Researcher: The target is a metallophosphoesterase family protein from Corynebacterium, possibly a single domain of it. The site spans helices, a strand and loops, and the binder is a 93-residue minibinder.

Target sequence: MSDLHLGHRLVSELRGFVSTDQHDAVILNNLREIPDRVRLVCLGDISVRRDDEALQRLGELKREKSFRMILVPGNHDRVHPMFGMDSVREWTPKYREVFDVISFDLQVRIGRWLVLLTHIPRAVGEFAVVDPHQTDKLARWAAREGFECTVHGHAHSDVAIRRENVNVCLKATGLRPVSPAALEEMVTKAVRLKH

Starting binder: KIKDLFSDDFLKKLGLSKNGNQYFIYYVFKSAFKEYLKYKKKVEEGKIKEPKNLKEIKDKIFDKHFKVAEEVLGKESVKKYVKIFKKEQKKIP

Modelled complex:
Amino acid sequence: MSDLHLGHRLVSELRGFVSTDQHDAVILNNLREIPDRVRLVCLGDISVRRDDEALQRLGELKREKSFRMILVPGNHDRVHPMFGMDSVREWTPKYREVFDVISFDLQVRIGRWLVLLTHIPRAVGEFAVVDPHQTDKLARWAAREGFECTVHGHAHSDVAIRRENVNVCLKATGLRPVSPAALEEMVTKAVRLKH
Amino acid sequence: KIKDLFSDDFLKKLGLSKNGNQYFIYYVFKSAFKEYLKYKKKVEEGKIKEPKNLKEIKDKIFDKHFKVAEEVLGKESVKKYVKIFKKEQKKIP
Repeated sequence: MSDLHLGHRLVSELRGFVSTDQHDAVILNNLREIPDRVRLVCLGDISVRRDDEALQRLGELKREKSFRMILVPGNHDRVHPMFGMDSVREWTPKYREVFDVISFDLQVRIGRWLVLLTHIPRAVGEFAVVDPHQTDKLARWAAREGFECTVHGHAHSDVAIRRENVNVCLKATGLRPVSPAALEEMVTKAVRLKH
Repeated sequence: KIKDLFSDDFLKKLGLSKNGNQYFIYYVFKSAFKEYLKYKKKVEEGKIKEPKNLKEIKDKIFDKHFKVAEEVLGKESVKKYVKIFKKEQKKIP
């Protein structure tokens, strides 16, 4: 899953909610429907400037469900080096209370394919970075080459699959995490479209 | 020299297209080095008293930054990617 944006008014309105509270409640309730003790991979952007509140709510949910939580930091997560190493130092203990693993990408086998799990897709074509002042900074953290499929967030598109890319931003997944079986199906389809 | 170490060409030579954690380690090195250069500039400008052992100050700054990196990725991951970074750095003339 990716791009929760808990407490974010503009994103809540774009997703069709009347308030941030309604938006956040739907997302958190969808996470509660996941079986207990599942490994939950978050591909970044748990909030925008509301990290304390997002971490508190995710921490409560983690304890309630006994989740194993893995984070690939997004460009809005204050544990991300784009905020500077002072921010990383300040926020890492707080993030580590919720996230058992932090990695700036994950390289996993899904089915028979080597797959990259990352926040920012390669910004060629469909998923171009829209902030010109941050274009170079974001590009340096974009998806790496050498993988048969990239699973990503950031794009805020409702398109779930485009060529060898799988978008797990909540907008593209009906505000729900993608199950392992559904993810393998999406990766299989994405690899097939590459050819 | 220093700017060359953090250029786009250096990043390409490091093969950072392969792993975001390698880029994170590069970023940690860059951040520590920037703090060290700021310290040296203040010494040269007379704003800070000249130290008895400049290398010790550099080592303390780098240790501080890499302790943060260990909190993020874990000690073994940092050790792995620092080894890779140093190996790739030796390939640069």

How do they meet?

Modeller: All the structures and outcomes here are computed, and none is measured. On binder helix 3, Phe24, Tyr27 and Val28 cover a patch formed by target Pro81, Met85, Phe104 and Trp141, while binder Tyr23 lies against target Arg140, Trp141 and Arg144. From binder helix 4, Val68, Val72 and Leu73 extend the interface toward target Val88, Thr92 and Ile102.

Researcher: What does L11M/L73F do to the starting design?

Modeller: It is predicted to bind more weakly. Binder Leu11, in helix 2, only grazes target Arg140, and methionine finds no lasting contact. Binder Phe73 rests on target Phe104 as leucine does, but binder Val72 loses its hold on that residue. The larger ring may crowd its neighbour, though the mutations are not separated.

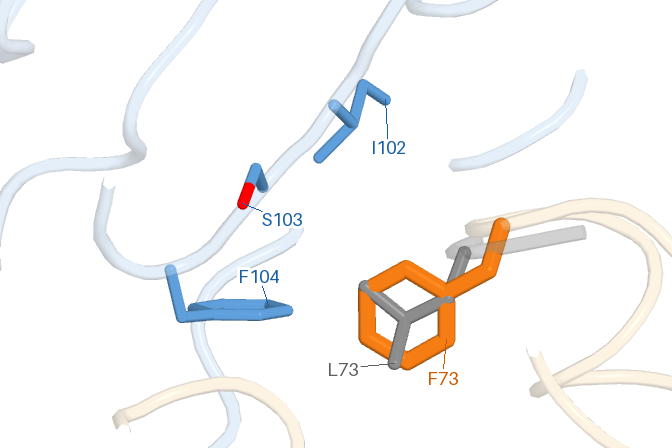
L73F, with the old side chain in gray, the new one in orange, and target Ile102, Ser103 and Phe104 in blue. Each close-up shows one of several predicted models, with close polar atoms joined by dashes; some don't hold up in repeat predictions, and the text doesn't count them.

Researcher: And L16A/K18M/K64R?

Modeller: This variant ranks lower than the start. Binder loop positions 16 and 18 lose their backbone hydrogen bonds to target Arg144 and Gln107, respectively. In helix 4, where Lys64 has no stable partner, the new arginine sits near target Arg89, so repulsion may add to the cost.

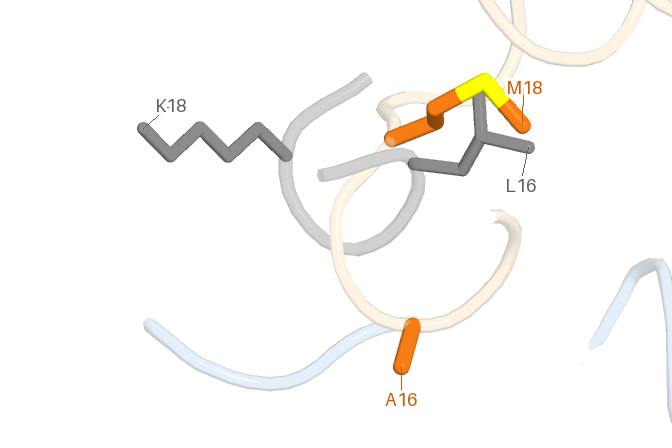
K18M and L16A, with the old binder laid onto the new pose and no target residue near enough to draw.

Researcher: How does N19V/Y27D/E71D fare?

Modeller: It is computed to be unfavorable. Binder Tyr27 lies against target Pro81 and Met85 and hydrogen-bonds to the Pro81 backbone, whereas aspartate hardly reaches them. Binder Val19 gains packing on target Arg144, and position 71 still only brushes target Thr92 and Arg96. A short, charged side chain probably suits the nonpolar patch poorly.

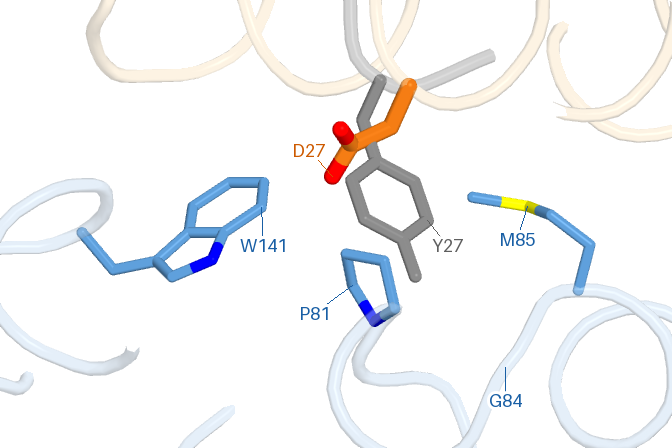
Y27D beside target Pro81, Gly84, Met85 and Trp141.

Researcher: What about S17R/N19W, in the binder's loop?

Modeller: The pair is expected to hurt. Trp19 leans on target Arg144, which asparagine only skims, but binder positions 17 and 18 lose their backbone hydrogen bonds to target Glu145 and Gln107. The added bulk apparently does not repay those losses.

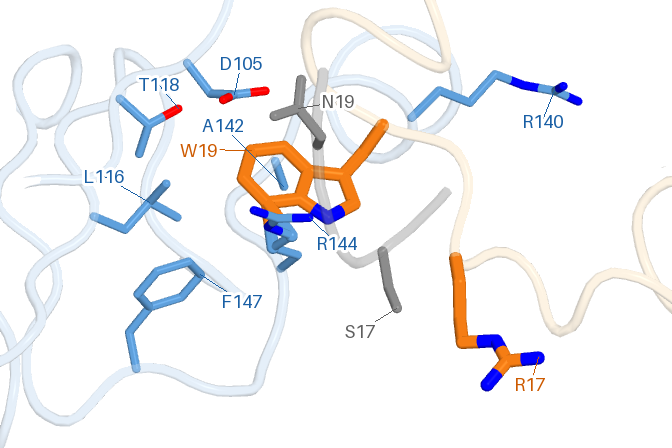
N19W and S17R, with the old binder laid onto the new pose, near target Asp105, Arg140 and Arg144.

Researcher: What happens with L11I/K18G/F24Y?

Modeller: It ranks far lower than the start. Binder Tyr24 keeps target Pro81 and Phe104 but loses Trp141, and binder Val28 and Val68 both come off target Met85. Binder Ile11 stays marginal, and position 18 shifts its backbone hydrogen bond to target Arg144. A hydroxyl in the nonpolar centre is a plausible cause, although glycine could also loosen the loop.

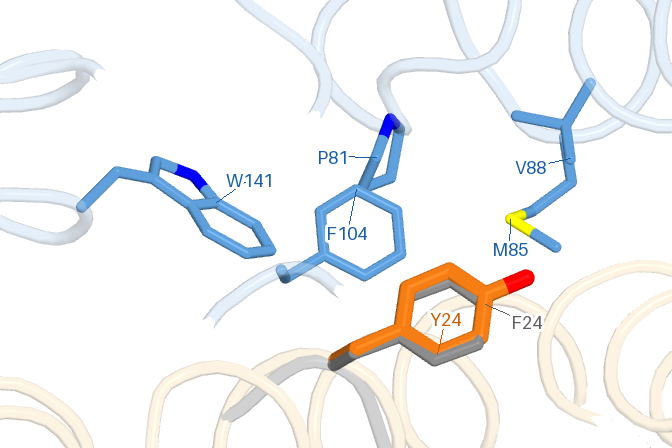
F24Y among target Pro81, Met85, Val88, Phe104 and Trp141.

Researcher: And F24I/Y27E?

Modeller: It is predicted to bind much more weakly. No reliable arrangement of the complex emerges, so there are no new contacts to read. Both binder rings that cover target Pro81 are gone, which presumably removes much of the helix 3 packing.

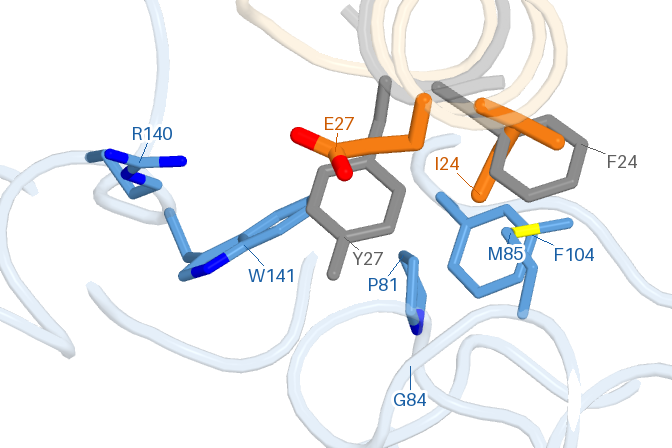
Y27E and F24I with target Pro81, Met85, Phe104 and Trp141.

Researcher: How about F24W/Y27E?

Modeller: This too ranks far lower than the start, and the binder's placement is again uncertain. Tryptophan may be too large for the space between target Pro81, Phe104 and Trp141. However, both variants carry Glu27, and that charge facing a nonpolar surface could explain both results.

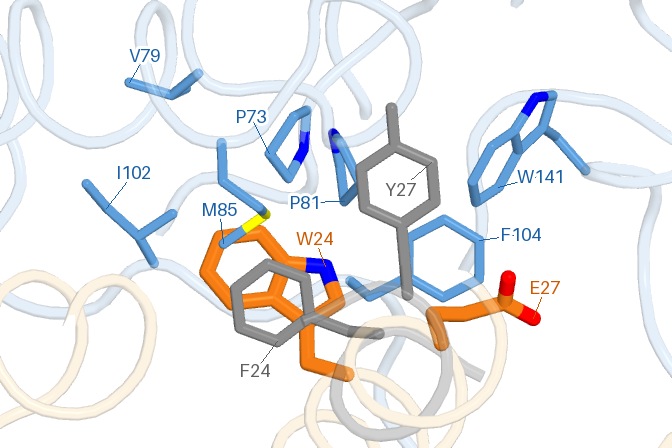
F24W and Y27E with target Pro81, Met85, Phe104 and Trp141.

Researcher: What comes of L11Y/Y23V/F24Y?

Modeller: It is computed to be strongly unfavorable, with no trustworthy bound structure. Valine probably cannot span target Arg140, Trp141 and Arg144 as binder Tyr23 does, and position 11 offers little contact to begin with. Tyr24 again accompanies a large drop, which casts suspicion on it without isolating it.

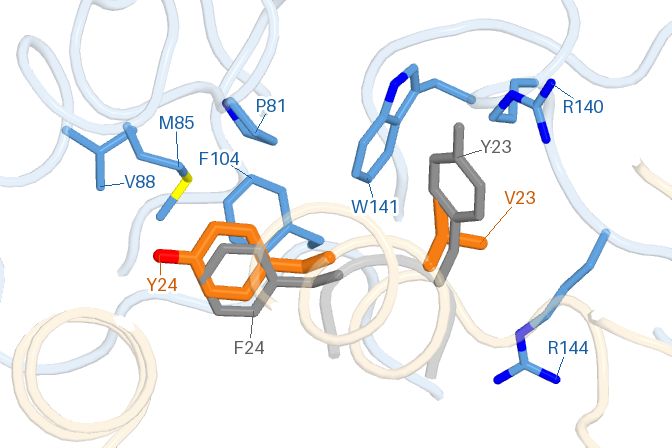
F24Y and Y23V with target Pro81, Phe104, Arg140, Trp141 and Arg144.

Researcher: And N19S/V72L/Y81V?

Modeller: This variant is predicted to bind more tightly and becomes the running best. Binder Leu72 keeps valine's contacts with target Thr92, Ile102 and Phe104, reaches Val79, and makes a backbone hydrogen bond to Arg96. Binder Ser19 settles against target Arg144, while binder position 81, in helix 5, has no lasting contact before or after. Backbone hydrogen bonds from binder Lys18 and Gly20 are lost. Leucine plausibly fills the hydrophobic pocket better, but the credit belongs to the set.

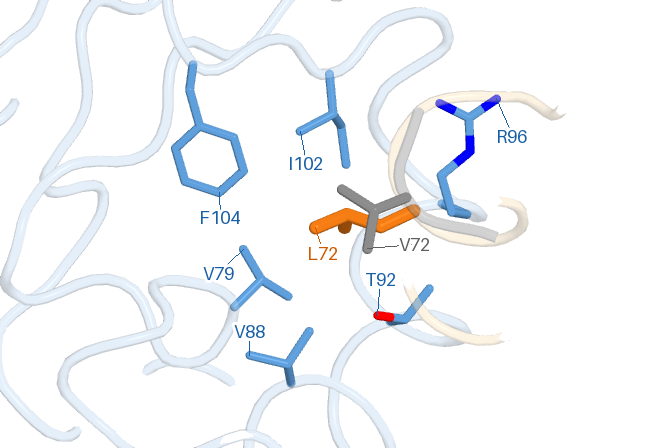
V72L among target Val79, Thr92, Arg96, Ile102 and Phe104.

Researcher: On that background, what does Y23K/Y27F/V68T do?

Modeller: It ranks about level, so it is not carried forward. Binder Lys23 stays on target Trp141 and trades packing against Arg140 for hydrogen bonds to the backbone of Arg140 and Ala142. Binder Phe27 still covers target Pro81 and Met85, without tyrosine's hydrogen bond or its contact with Trp141. Binder Thr68 meets target Met85, Val88 and Arg89 just as valine does.

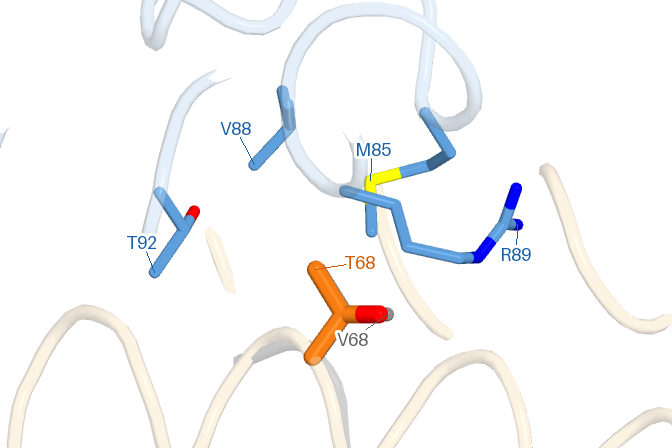
V68T beside target Met85, Val88, Arg89 and Thr92.

Researcher: What about S17D/L72Y?

Modeller: It is expected to hurt badly. Binder Tyr72 reaches further than leucine, touching target Pro73 and hydrogen-bonding to the Val79 backbone. Yet binder Val68 loses target Val88, binder Leu73 loses target Ile102, and binder position 17 gives up a faint contact with target Arg144. Tyrosine may overfill the pocket and displace its neighbours, though the aspartate could contribute.

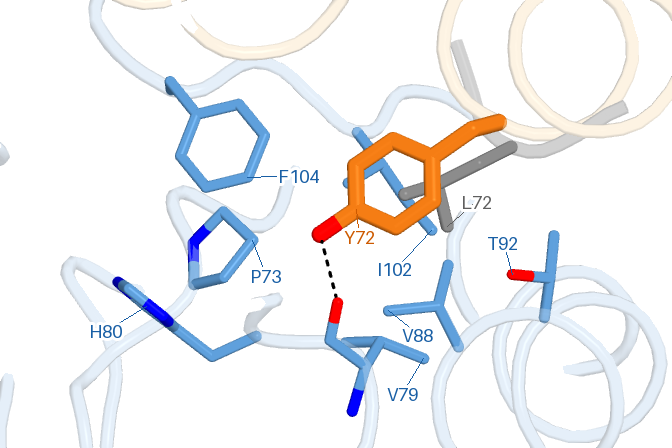
L72Y among target Pro73, Val79, Val88, Ile102 and Phe104.

Researcher: How does Y23K/Y27F fare?

Modeller: It ranks higher and is the new running best. Binder Lys23 hydrogen-bonds to the backbone of target Arg140 while lying along Trp141. Binder Phe27 covers target Pro81, Gly84 and Met85, so tyrosine's hydrogen bond seems dispensable. Only V68T distinguishes this from the variant that ranks level, so threonine appears to cancel the gain, perhaps by putting a hydroxyl against nonpolar side chains.

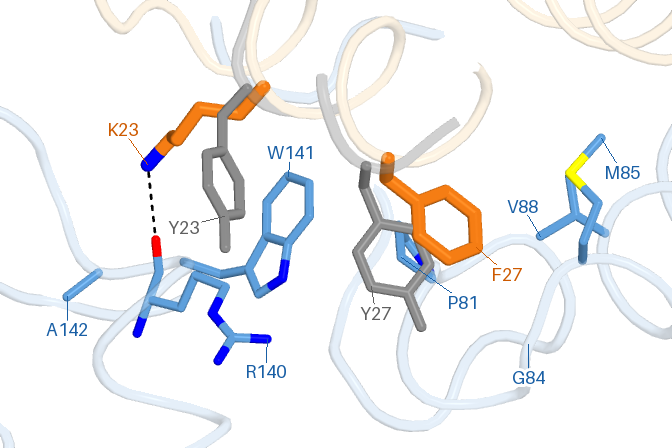
Y27F and Y23K with target Pro81, Gly84, Met85, Arg140 and Trp141.

Researcher: From there, what does K3E/K18D do?

Modeller: It is computed to be unfavorable. Binder position 3, in helix 1, has no stable target contact either way, and position 18 only grazes target Arg144. Binder Asn21 loses packing on target Ser103 while binder Lys23 gains contacts, so the interface does not clearly explain the drop.

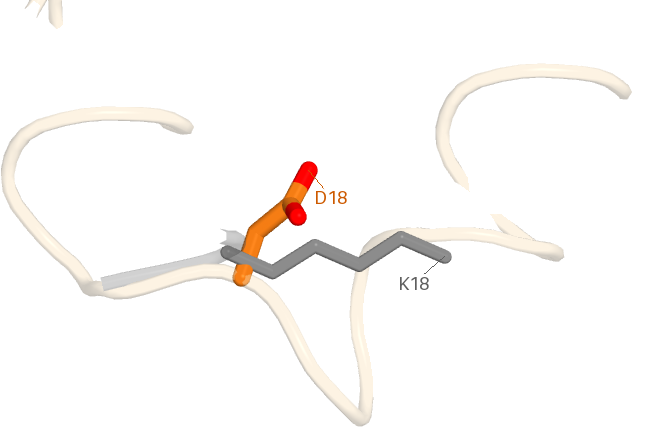
K18D, with no target residue near enough to draw.

Researcher: And V68N/L73N?

Modeller: It is predicted to bind far more weakly, and the binder cannot be placed with confidence. In the running best, Val68 sits on target Met85, Val88 and Arg89, and Leu73 on target Ile102 and Phe104. Burying polar amides against those mostly hydrophobic surfaces is probably costly.

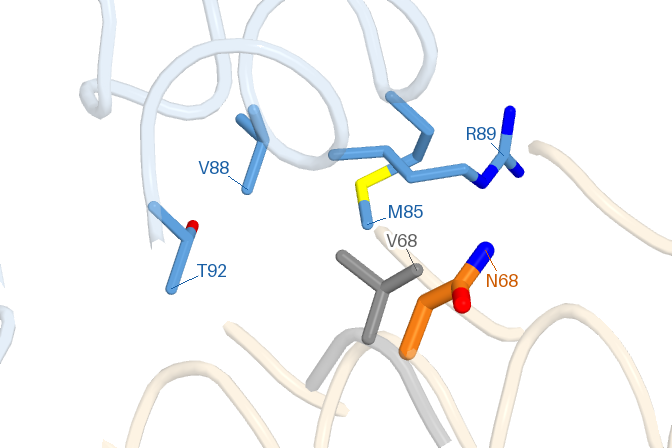
V68N beside target Met85, Val88, Arg89 and Thr92.

Researcher: What happens with K23E/F27I?

Modeller: It ranks lower than the running best. Binder Glu23 stays on target Trp141 and forms a salt bridge with Arg140 in place of the backbone hydrogen bond. Binder Ile27 touches target Pro81 and Trp141 but leaves Gly84 and Met85, and binder His65 also loses Met85. The salt bridge may not make up for that thinner coverage.

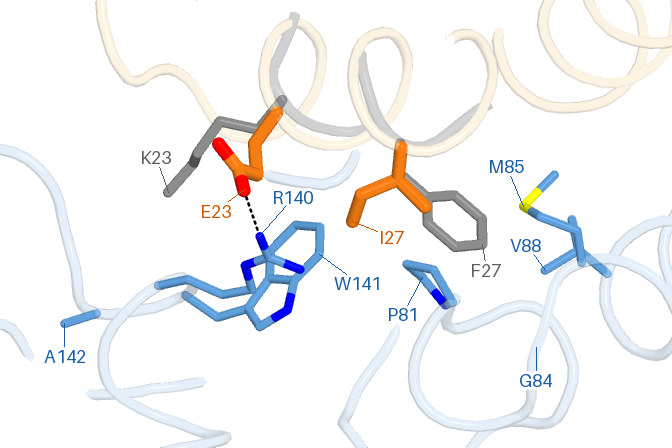
F27I and K23E with target Pro81, Gly84, Met85, Arg140 and Trp141.

Researcher: Which design is best overall?

Modeller: The one carrying N19S/Y23K/Y27F/V72L/Y81V. It is predicted to bind much more tightly than the start, with a confidently modelled interface.

Its sequence: KIKDLFSDDFLKKLGLSKSGNQKFIYFVFKSAFKEYLKYKKKVEEGKIKEPKNLKEIKDKIFDKHFKVAEELLGKESVKKVVKIFKKEQKKIP

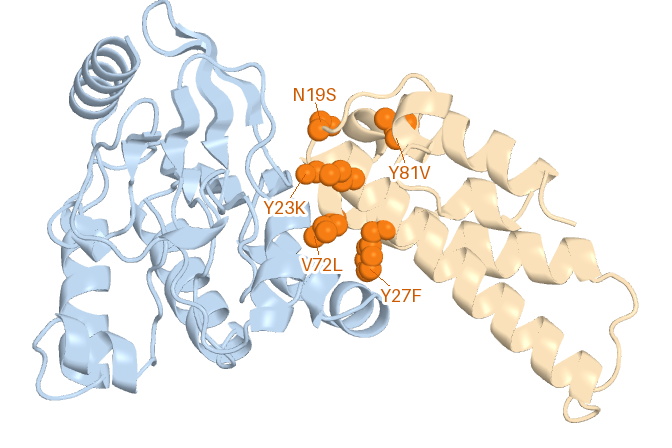
The whole final complex, with the target in pale blue, the binder in pale orange and the side chains that differ from the start as orange spheres.

Researcher: So what does this target want from a binder?

Modeller: The predictions favor closely fitted hydrophobic side chains over target Val79, Pro81, Met85, Val88, Ile102 and Phe104. On binder helix 3, that means phenylalanine at 24 and 27, supported by Val28. On helix 4, it means valine at 68 and leucine at 72 and 73. At the rim, they favor hydrogen bonds, from binder Asn21 to target Ser103 and the Phe104 backbone, and from binder Lys23 to the backbone of target Arg140.

Because the mutations come in groups, most single-position lessons are inferences. The predictions argue against replacing binder Phe24, against acidic residues at 27 and polar ones at 68 or 73, and against aromatic rings at 72 or 73. They also disfavor gaining a salt bridge or extra bulk at the rim while giving up packing on the hydrophobic centre.